A surface that mixes greasy patches with charges of both signs is awkward to bind, because an antibody must cover the nonpolar parts without stranding a charge away from water. The target here, a bacterial HEAT repeat domain-containing protein, posed that problem: its helices carried aromatic and aliphatic side chains among arginines, beside loops rich in glycine and acidic residues.

Target: MIRKYDIAGDRKKESPRILLRRRVRELLGSGDLEQVIREIGKIPPRKAISPLISVFYDSDPELRSKAISVFGRIAADLANEDMEAARVVMRRLMWMLNDESGGIGWGAPEAMAEAMACHPRLAEEYVRILLSYIREDGNFLEYEPLRRGALWGIGRLARVYPEMLIELDAARYIRPYLESDDPLSRSLSARALRMLGDKADY

Starting antibody Fv: VH: QVQLVQSGAEVKKPGSSVKVSCKASGGIKKNKVRSWVRQAPGQGLEWMGGINFNLGLTNYAQKFQGRVTITADESTSTAYMELSSLRSEDTAVYYCARKSRNPRNRDFWGQGTLVTVSS VL: DIQMTQSPSSLSASVGDRVTITCRASQSVKDNGNWYQQKPGKAPKLLIYANKNLQSGVPSRFSGSGSGTDFTLTISSLQPEDFATYYCQQKVDFQSTFGQGTKVEIK

Folding the sequences together gives this model.
Amino acid sequence: MIRKYDIAGDRKKESPRILLRRRVRELLGSGDLEQVIREIGKIPPRKAISPLISVFYDSDPELRSKAISVFGRIAADLANEDMEAARVVMRRLMWMLNDESGGIGWGAPEAMAEAMACHPRLAEEYVRILLSYIREDGNFLEYEPLRRGALWGIGRLARVYPEMLIELDAARYIRPYLESDDPLSRSLSARALRMLGDKADY
Amino acid sequence: QVQLVQSGAEVKKPGSSVKVSCKASGGIKKNKVRSWVRQAPGQGLEWMGGINFNLGLTNYAQKFQGRVTITADESTSTAYMELSSLRSEDTAVYYCARKSRNPRNRDFWGQGTLVTVSS
Amino acid sequence: DIQMTQSPSSLSASVGDRVTITCRASQSVKDNGNWYQQKPGKAPKLLIYANKNLQSGVPSRFSGSGSGTDFTLTISSLQPEDFATYYCQQKVDFQSTFGQGTKVEIK
Repeated sequence: MIRKYDIAGDRKKESPRILLRRRVRELLGSGDLEQVIREIGKIPPRKAISPLISVFYDSDPELRSKAISVFGRIAADLANEDMEAARVVMRRLMWMLNDESGGIGWGAPEAMAEAMACHPRLAEEYVRILLSYIREDGNFLEYEPLRRGALWGIGRLARVYPEMLIELDAARYIRPYLESDDPLSRSLSARALRMLGDKADY
Repeated sequence: QVQLVQSGAEVKKPGSSVKVSCKASGGIKKNKVRSWVRQAPGQGLEWMGGINFNLGLTNYAQKFQGRVTITADESTSTAYMELSSLRSEDTAVYYCARKSRNPRNRDFWGQGTLVTVSS
Repeated sequence: DIQMTQSPSSLSASVGDRVTITCRASQSVKDNGNWYQQKPGKAPKLLIYANKNLQSGVPSRFSGSGSGTDFTLTISSLQPEDFATYYCQQKVDFQSTFGQGTKVEIK
């Protein structure tokens, strides 16, 4: 059997949700970042969020990275339209990282950071939470690949809002990762500290 | 070293409420997540909801939405599950649990709390 | 609202037997399936997470396979301590559901 059918006799059809997810994935693969942002921006932001999150789990790393970048712009658009709706999206990302969620939470720390990078009010409200994911006394992400995503996100925010992170003493929490057994964590932490103006002796 | 200790068994009348506690000790104090699962006598497991009380996040199974409230007290590392408008089919053992996504960490379960709802 | 259906609901087996338990989800749960063992009067114990990863401390005779809608728990050579009830679980879309359970009994 090459093709599957609903044995209950229901007429097979693809839901609008499945069609939109496929369209968003096609758009992410179809052009440069700014063209993709423009095309996905034609979709109401509320409807584009779930299709973008679904791509965080894709096997293609370039597609995942682009989805995260586009997500940040779409989340910012949503915040400008309805800030409470954007807060719900941020809570969804945080719940994806909860070990009682339905998955690993791939891309969630990076997506939080991109949304914050694109919208200062989201940054003001959620930067402490993102930082808490690398703090052992905070909401420490026990799974190292997710923690790398948080380190990356902190570096992303350090470039856009260095003063905000300096005020939070973020460098204190980043520095231990310079001595991590994980080479990627060492690289990400060094880059984040450089963006905060910490110098060569790291 | 990590323990989840639940409050004792309760007998309740239909229409009342019950509140079960779940206190963590040891290393689990860092983990701010608790979930609740119940099991009626001779029946299977049923997920009720969960909480991350440091972030203020809660999520409930649709079946229990409106009847269950999960809260926590960070200072005592204690989560609470309150189930209202009790019926006889709510008679069950109520478990709290914590599972880590880290492959090296095992899951942790409380000892269970029997709640009996009888007229 | 993902329904999980286990098969069989019960089985009788002897020590040394190969046991296979299946779980079918009403829609794809990708790699978000777990398997638990529960003995009478005790809390459940996690055996397999993310469909096929063996939890720390679980004997290698246990294995998981499958993805999407169909998952399988296999016990390659049943031991006396393996007589218990087994549950599959999914954790997708901020929800979780368990299968109805499979009781494995001594023949």

Every binding verdict below came from computed assessments of predicted structures, and nothing was measured. HC and LC mark the antibody's heavy and light chains, and residues without a prefix belong to the target. Numbering runs sequentially along each chain, following no antibody scheme. Each variant was built on and compared with the parent, the best design up to that point.

## Variant 1: HC positions 50 and 58

HC Gly50→Ile + HC Thr58→Arg altered CDR-H2 of the starting design, which had no reliable placement on the target and thus no contacts to assign. Predicted affinity was lower, and the pair was dropped. The placement stayed uncertain, and neither change could be blamed individually.

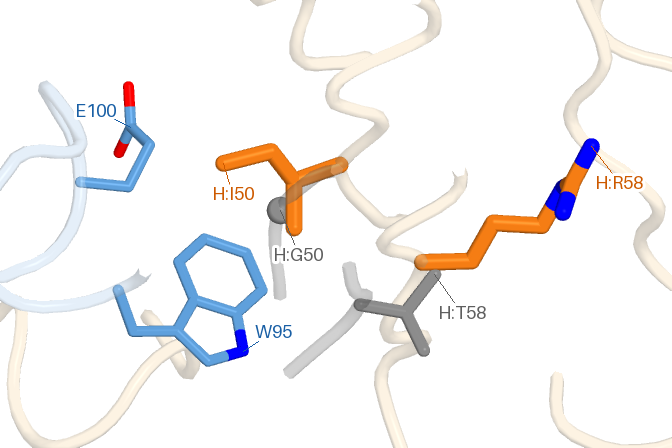
HC Gly50→Ile + HC Thr58→Arg with target Trp95 and Glu100, showing old side chains in gray, new ones in orange and target residues in blue. Throughout, dashed lines are the polar contacts of just the one model drawn; only those that persist from model to model count as bonds in the text.

## Variant 2: HC position 101

HC Arg101→Tyr exchanged a CDR-H3 charge, with no known partner, for an aromatic ring. Predicted affinity was about the same, so the arginine stayed. The model still offered no dependable contacts with which to compare the two.

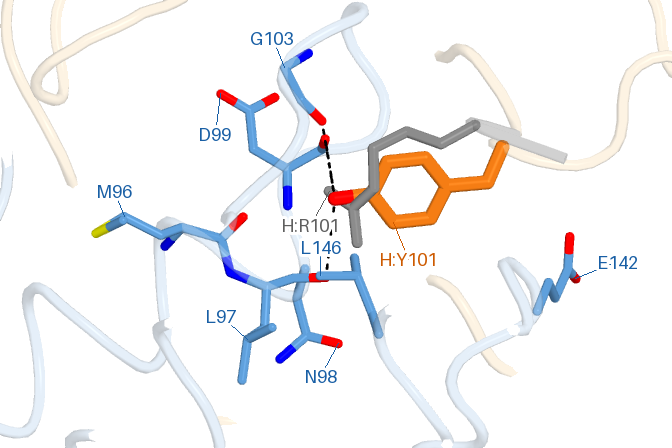
HC Arg101→Tyr with target residues including Leu97, Asn98, Asp99 and Gly103.

## Variant 3: HC position 55

HC Leu55→Met put a longer, more flexible side chain into CDR-H2, where the leucine's contacts were undefined. This lowered predicted affinity and was discarded. With the complex still unsettled, no contact explained the loss.

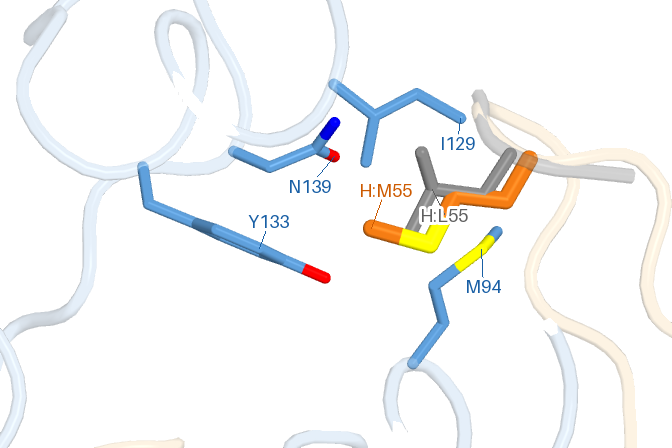
HC Leu55→Met with target Met94, Ile129, Tyr133 and Asn139.

## Variant 4: HC position 98

HC Arg98→Lys kept the positive charge at the base of CDR-H3, where no partner could yet be identified. Predicted affinity hardly moved, and the parent was retained. This conservative exchange left the binding geometry unresolved.

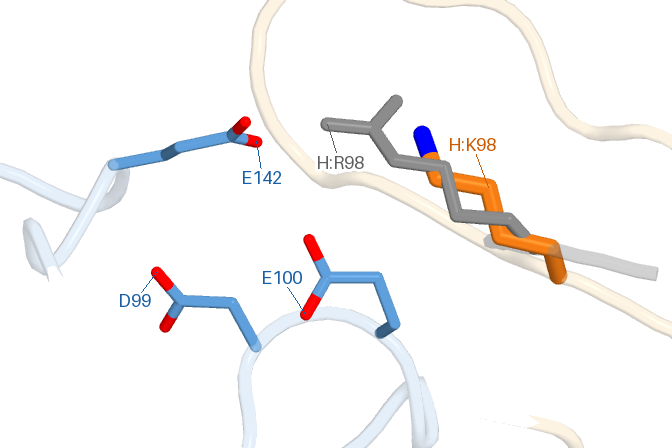
HC Arg98→Lys with target Asp99, Glu100 and Glu142.

## Variant 5: HC position 55

HC Leu55→Val shortened the same CDR-H2 leucine, still without assigned contacts. The variant had lower predicted affinity and was set aside. It did not dock convincingly either, but since methionine and valine were both nonpolar and both fell short, leucine's particular shape may have mattered.

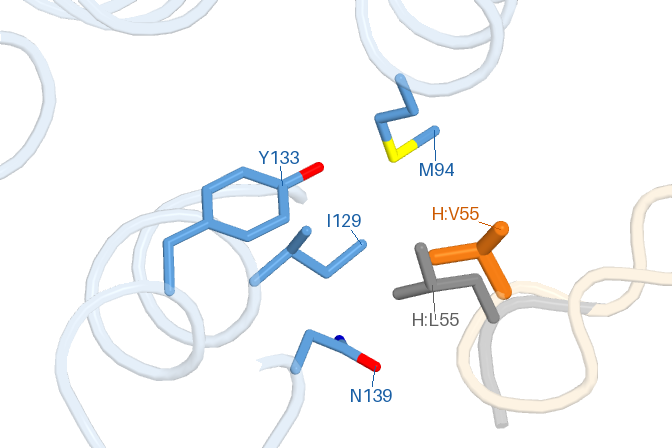
HC Leu55→Val with target Met94, Ile129, Tyr133 and Asn139.

## Variant 6: HC position 50

HC Gly50→Val, made alone, added a branched side chain where the glycine had no established contacts. Predicted affinity fell, and glycine remained. No trustworthy complex emerged. Taken with the earlier isoleucine variant, this suggested that the position might lack room for branched side chains.

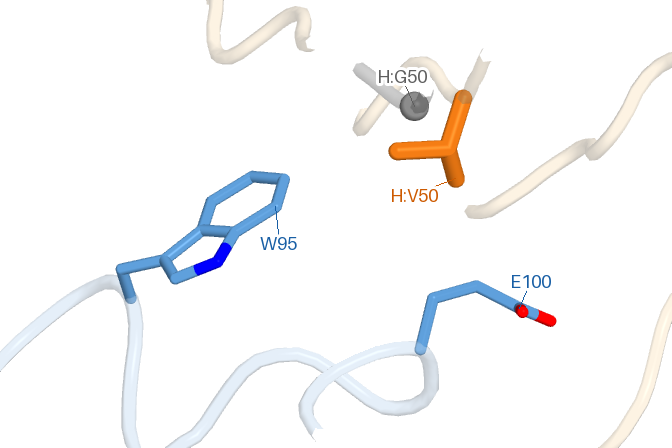
HC Gly50→Val with target Trp95 and Glu100.

## Variant 7: HC position 52

HC Asn52→Ile replaced a polar CDR-H2 amide, whose contacts were likewise unknown, with a hydrocarbon. Predicted affinity was higher, and this became the parent.

The antibody now took up a credible position, with HC Ile52 against the target's helical residues Trp95 and Asn98. A nonpolar side chain can cover a tryptophan ring without the cost of stripping water from an amide, which probably helped anchor the complex.

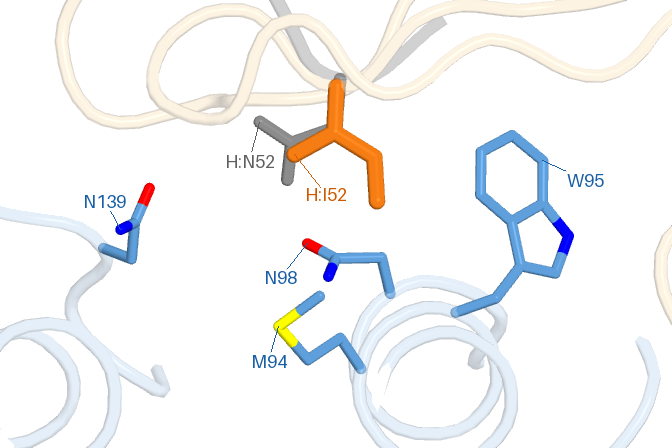
HC Asn52→Ile with target Met94, Trp95, Asn98 and Asn139.

## Variant 8: position 30 of both chains

HC Lys30→Arg + LC Lys30→His changed CDR-H1 and CDR-L1 together. The HC lysine had only grazed Glu136 and Phe140, while the LC lysine sat near the similarly charged Arg21. The pair raised predicted affinity, and both were carried forward.

HC Arg30 formed a salt bridge with Glu136 and lay against Phe140, as suits a flat, charged guanidinium group. LC His30, probably mostly neutral, just brushed Arg21 and Ser54. Nearby, HC Lys99 met Glu100, LC Asn32 shifted from Gly102 to Gly103, and HC Arg101 lost its packing on Leu97 and Asn98. The gain could have come from added attraction, relieved repulsion or both.

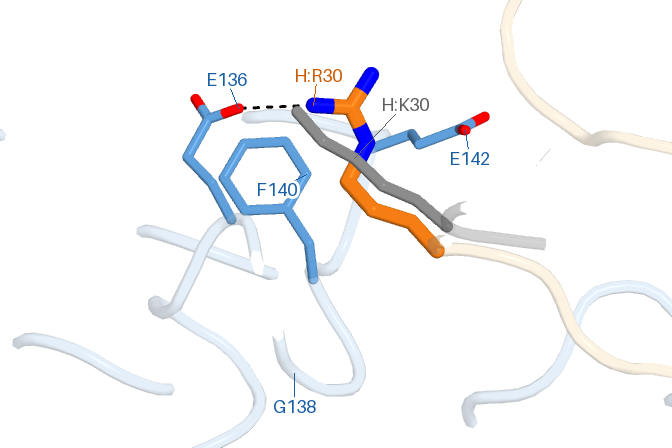
HC Lys30→Arg with target Glu136, Gly138, Phe140 and Glu142.

## Variant 9: HC position 100

HC Ser100→Leu removed a CDR-H3 hydroxyl that hydrogen-bonded to Glu142. Predicted affinity was essentially unchanged, and the parent stood. The leucine found no stable partner, and HC Asn105 also lost its hydrogen bond to Glu142. Those bonds may have been worth little because water could replace them.

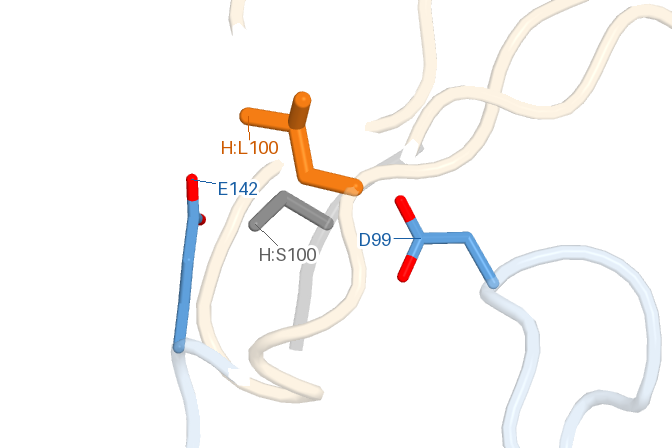
HC Ser100→Leu with target Asp99 and Glu142.

## Variant 10: HC position 100

HC Ser100→Ile took away the same hydroxyl and its bond to Glu142. Again predicted affinity held level, so serine was kept.

The isoleucine skimmed Glu100 and Glu142, and the bond from HC Asn105 to Glu142 disappeared. Meanwhile HC Arg30 gained a salt bridge to Glu142 and a hydrogen bond to the Glu136 backbone, and HC Lys32 bonded to the Phe140 backbone. Since leucine had tied without these additions, the position seemed simply tolerant.

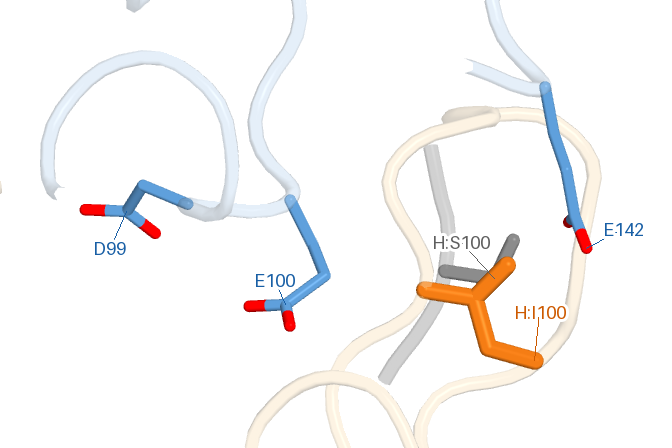
HC Ser100→Ile with target Asp99, Glu100 and Glu142.

## Variant 11: HC position 102

HC Asn102→Val changed a CDR-H3 residue in marginal contact with Glu142. It made no clear difference to predicted affinity and was not adopted. Valine only brushed Tyr143, while hydrogen bonds from HC Ser100 to Glu142 and from HC Arg101 to the Gly103 backbone vanished. The contacts did not explain why these losses cost so little.

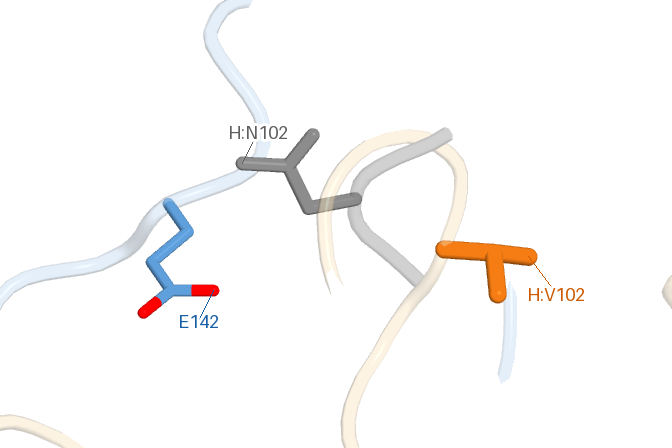
HC Asn102→Val with target Glu142.

## Variant 12: LC position 91

LC Lys91→Ser shortened a CDR-L3 side chain that had packed against Ser101 and Gly102 and hydrogen-bonded to the Glu100 backbone. Predicted affinity rose, giving a new parent.

The serine made only light contact with Asp99, Ser101 and Gly103, so added contact did not account for the gain. Possibly the long lysine had crowded this glycine-rich loop, or had paid more for partly burying its charge than its hydrogen bond returned.

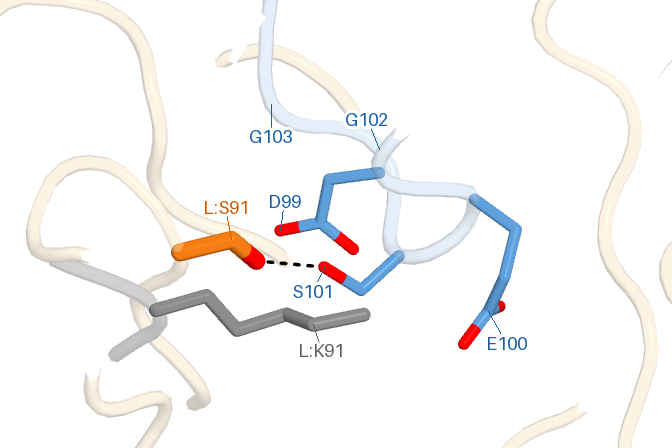
LC Lys91→Ser with the target loop from Asp99 to Gly103.

## Variant 13: LC positions 31 and 94

LC Asp31→Gly + LC Phe94→Leu trimmed two side chains. The CDR-L1 aspartate had hydrogen-bonded to Trp106, and the CDR-L3 phenylalanine had rested on Arg92 and Trp95. Predicted affinity stayed close to the parent's, and neither change was kept.

Glycine lost the Trp106 contact, whereas leucine covered the same residues as phenylalanine. HC Val33 gained packing on Trp95 and Asp99, as did LC His30 on Ser54, while the bond from HC Ser100 to Glu142 was lost. An aliphatic group may suffice at LC position 94, although opposing effects could have cancelled.

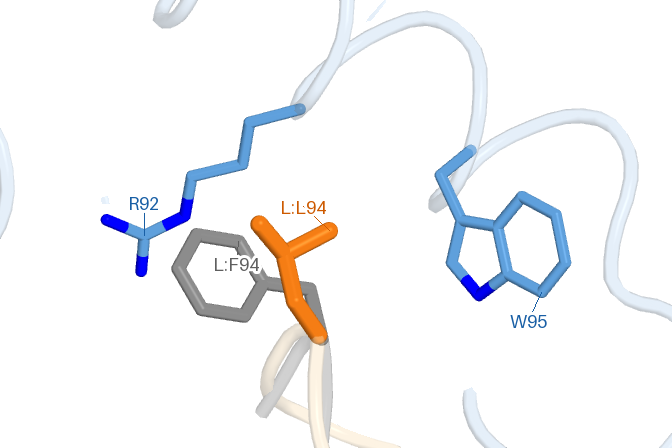
LC Phe94→Leu with target Arg92 and Trp95.

## Variant 14: LC position 92

LC Val92→Tyr enlarged a CDR-L3 residue that had no consistent contact with the target. The result was higher predicted affinity, and the variant became the parent.

The tyrosine packed against Tyr57 on a target helix, apparently spanning a gap that valine could not. HC Val33 also settled on Trp95 and Asp99, and LC His30 on Ser54. Those contacts had appeared in the previous variant without a net benefit, leaving the aromatic pairing as the likelier cause.

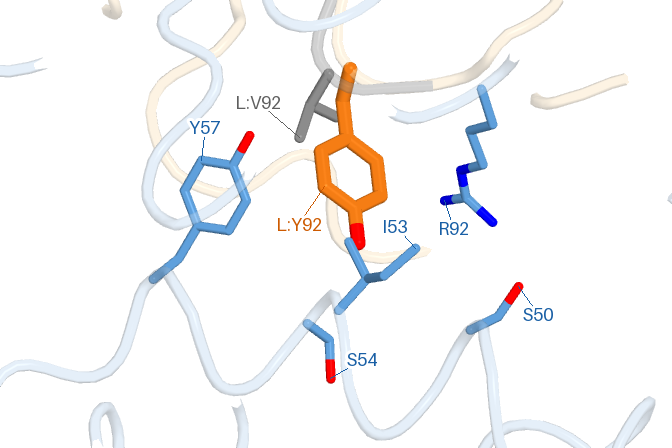
LC Val92→Tyr with target Ser50, Ile53, Ser54, Tyr57 and Arg92.

## Variant 15: HC positions 29 and 57

HC Lys29→Asn + HC Leu57→Asp changed a CDR-H1 lysine with no lasting target contact and a CDR-H2 leucine lying on Arg91 and Met94. Predicted affinity came out lower, and the pair was rejected.

HC Asn29 found no partner. HC Asp57 stayed against Arg91, adding a salt bridge to it and a hydrogen bond to Trp95, but left Met94. HC Asn31 gained contact with Asn139 and LC Phe94 with Arg91, while HC Arg30 lost its hold on Glu136, Phe140 and Glu142. Either a charge beside nonpolar surface or a disturbed CDR-H1 could explain the decline; the changes were not tested separately.

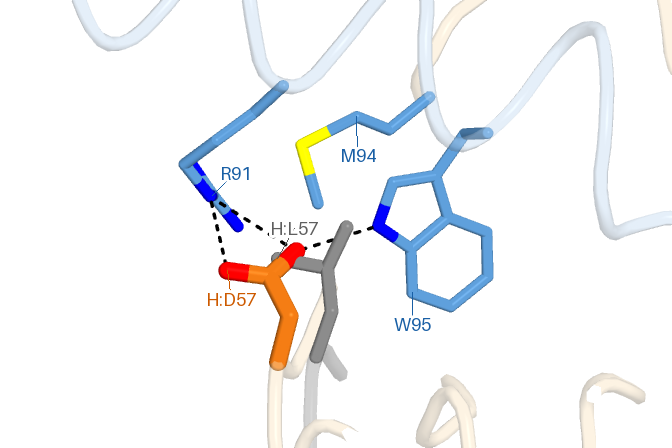
HC Leu57→Asp with target Arg91, Met94 and Trp95.

## What the predictions favor

The best design was variant 14, carrying HC Lys30→Arg + HC Asn52→Ile + LC Lys30→His + LC Lys91→Ser + LC Val92→Tyr. Its predicted affinity was far higher than the starting design's, though its modelled interface was only moderately certain.

Final antibody Fv: VH: QVQLVQSGAEVKKPGSSVKVSCKASGGIKRNKVRSWVRQAPGQGLEWMGGIIFNLGLTNYAQKFQGRVTITADESTSTAYMELSSLRSEDTAVYYCARKSRNPRNRDFWGQGTLVTVSS VL: DIQMTQSPSSLSASVGDRVTITCRASQSVHDNGNWYQQKPGKAPKLLIYANKNLQSGVPSRFSGSGSGTDFTLTISSLQPEDFATYYCQQSYDFQSTFGQGTKVEIK

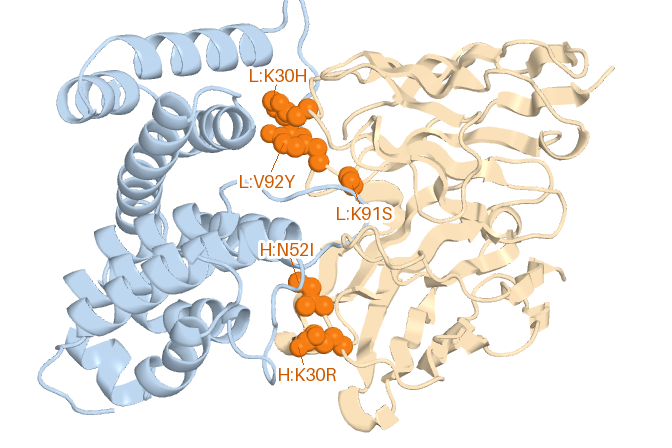
The final complex, with the target in pale blue, the antibody in pale orange and side chains that differ from the start as orange spheres.

On the helices, the predictions favored nonpolar cover. Trp95 gathered HC Val33, HC Ile52, HC Asn59 and LC Phe94, while HC Leu57 covered Arg91 and Met94, HC Leu55 met Ile129, and LC Tyr92 reached Tyr57. Isoleucine at HC 52 and tyrosine at LC 92 were each supported by a single change.

On the acidic loops, the model paired positive side chains with carboxylates and backbone. HC Arg30 engaged Glu136, Phe140 and Glu142, HC Lys32 and HC Arg98 formed salt bridges with Glu100, and HC Arg101 bonded to the backbone of Asp99 and Gly103. Beside the glycine-rich stretch, a small polar residue was preferred at LC 91, where serine ultimately bonded to the Gly103 backbone.

The predictions argued against lysine at LC 91, branched side chains at HC 50, and methionine or valine at HC 55, although the HC results came before the complex had settled. Paired changes cast more tentative doubt on a positive charge near Arg21 and on aspartate at HC 57. Nonpolar replacements at HC 100 and 102, beside Glu142, brought no predicted benefit.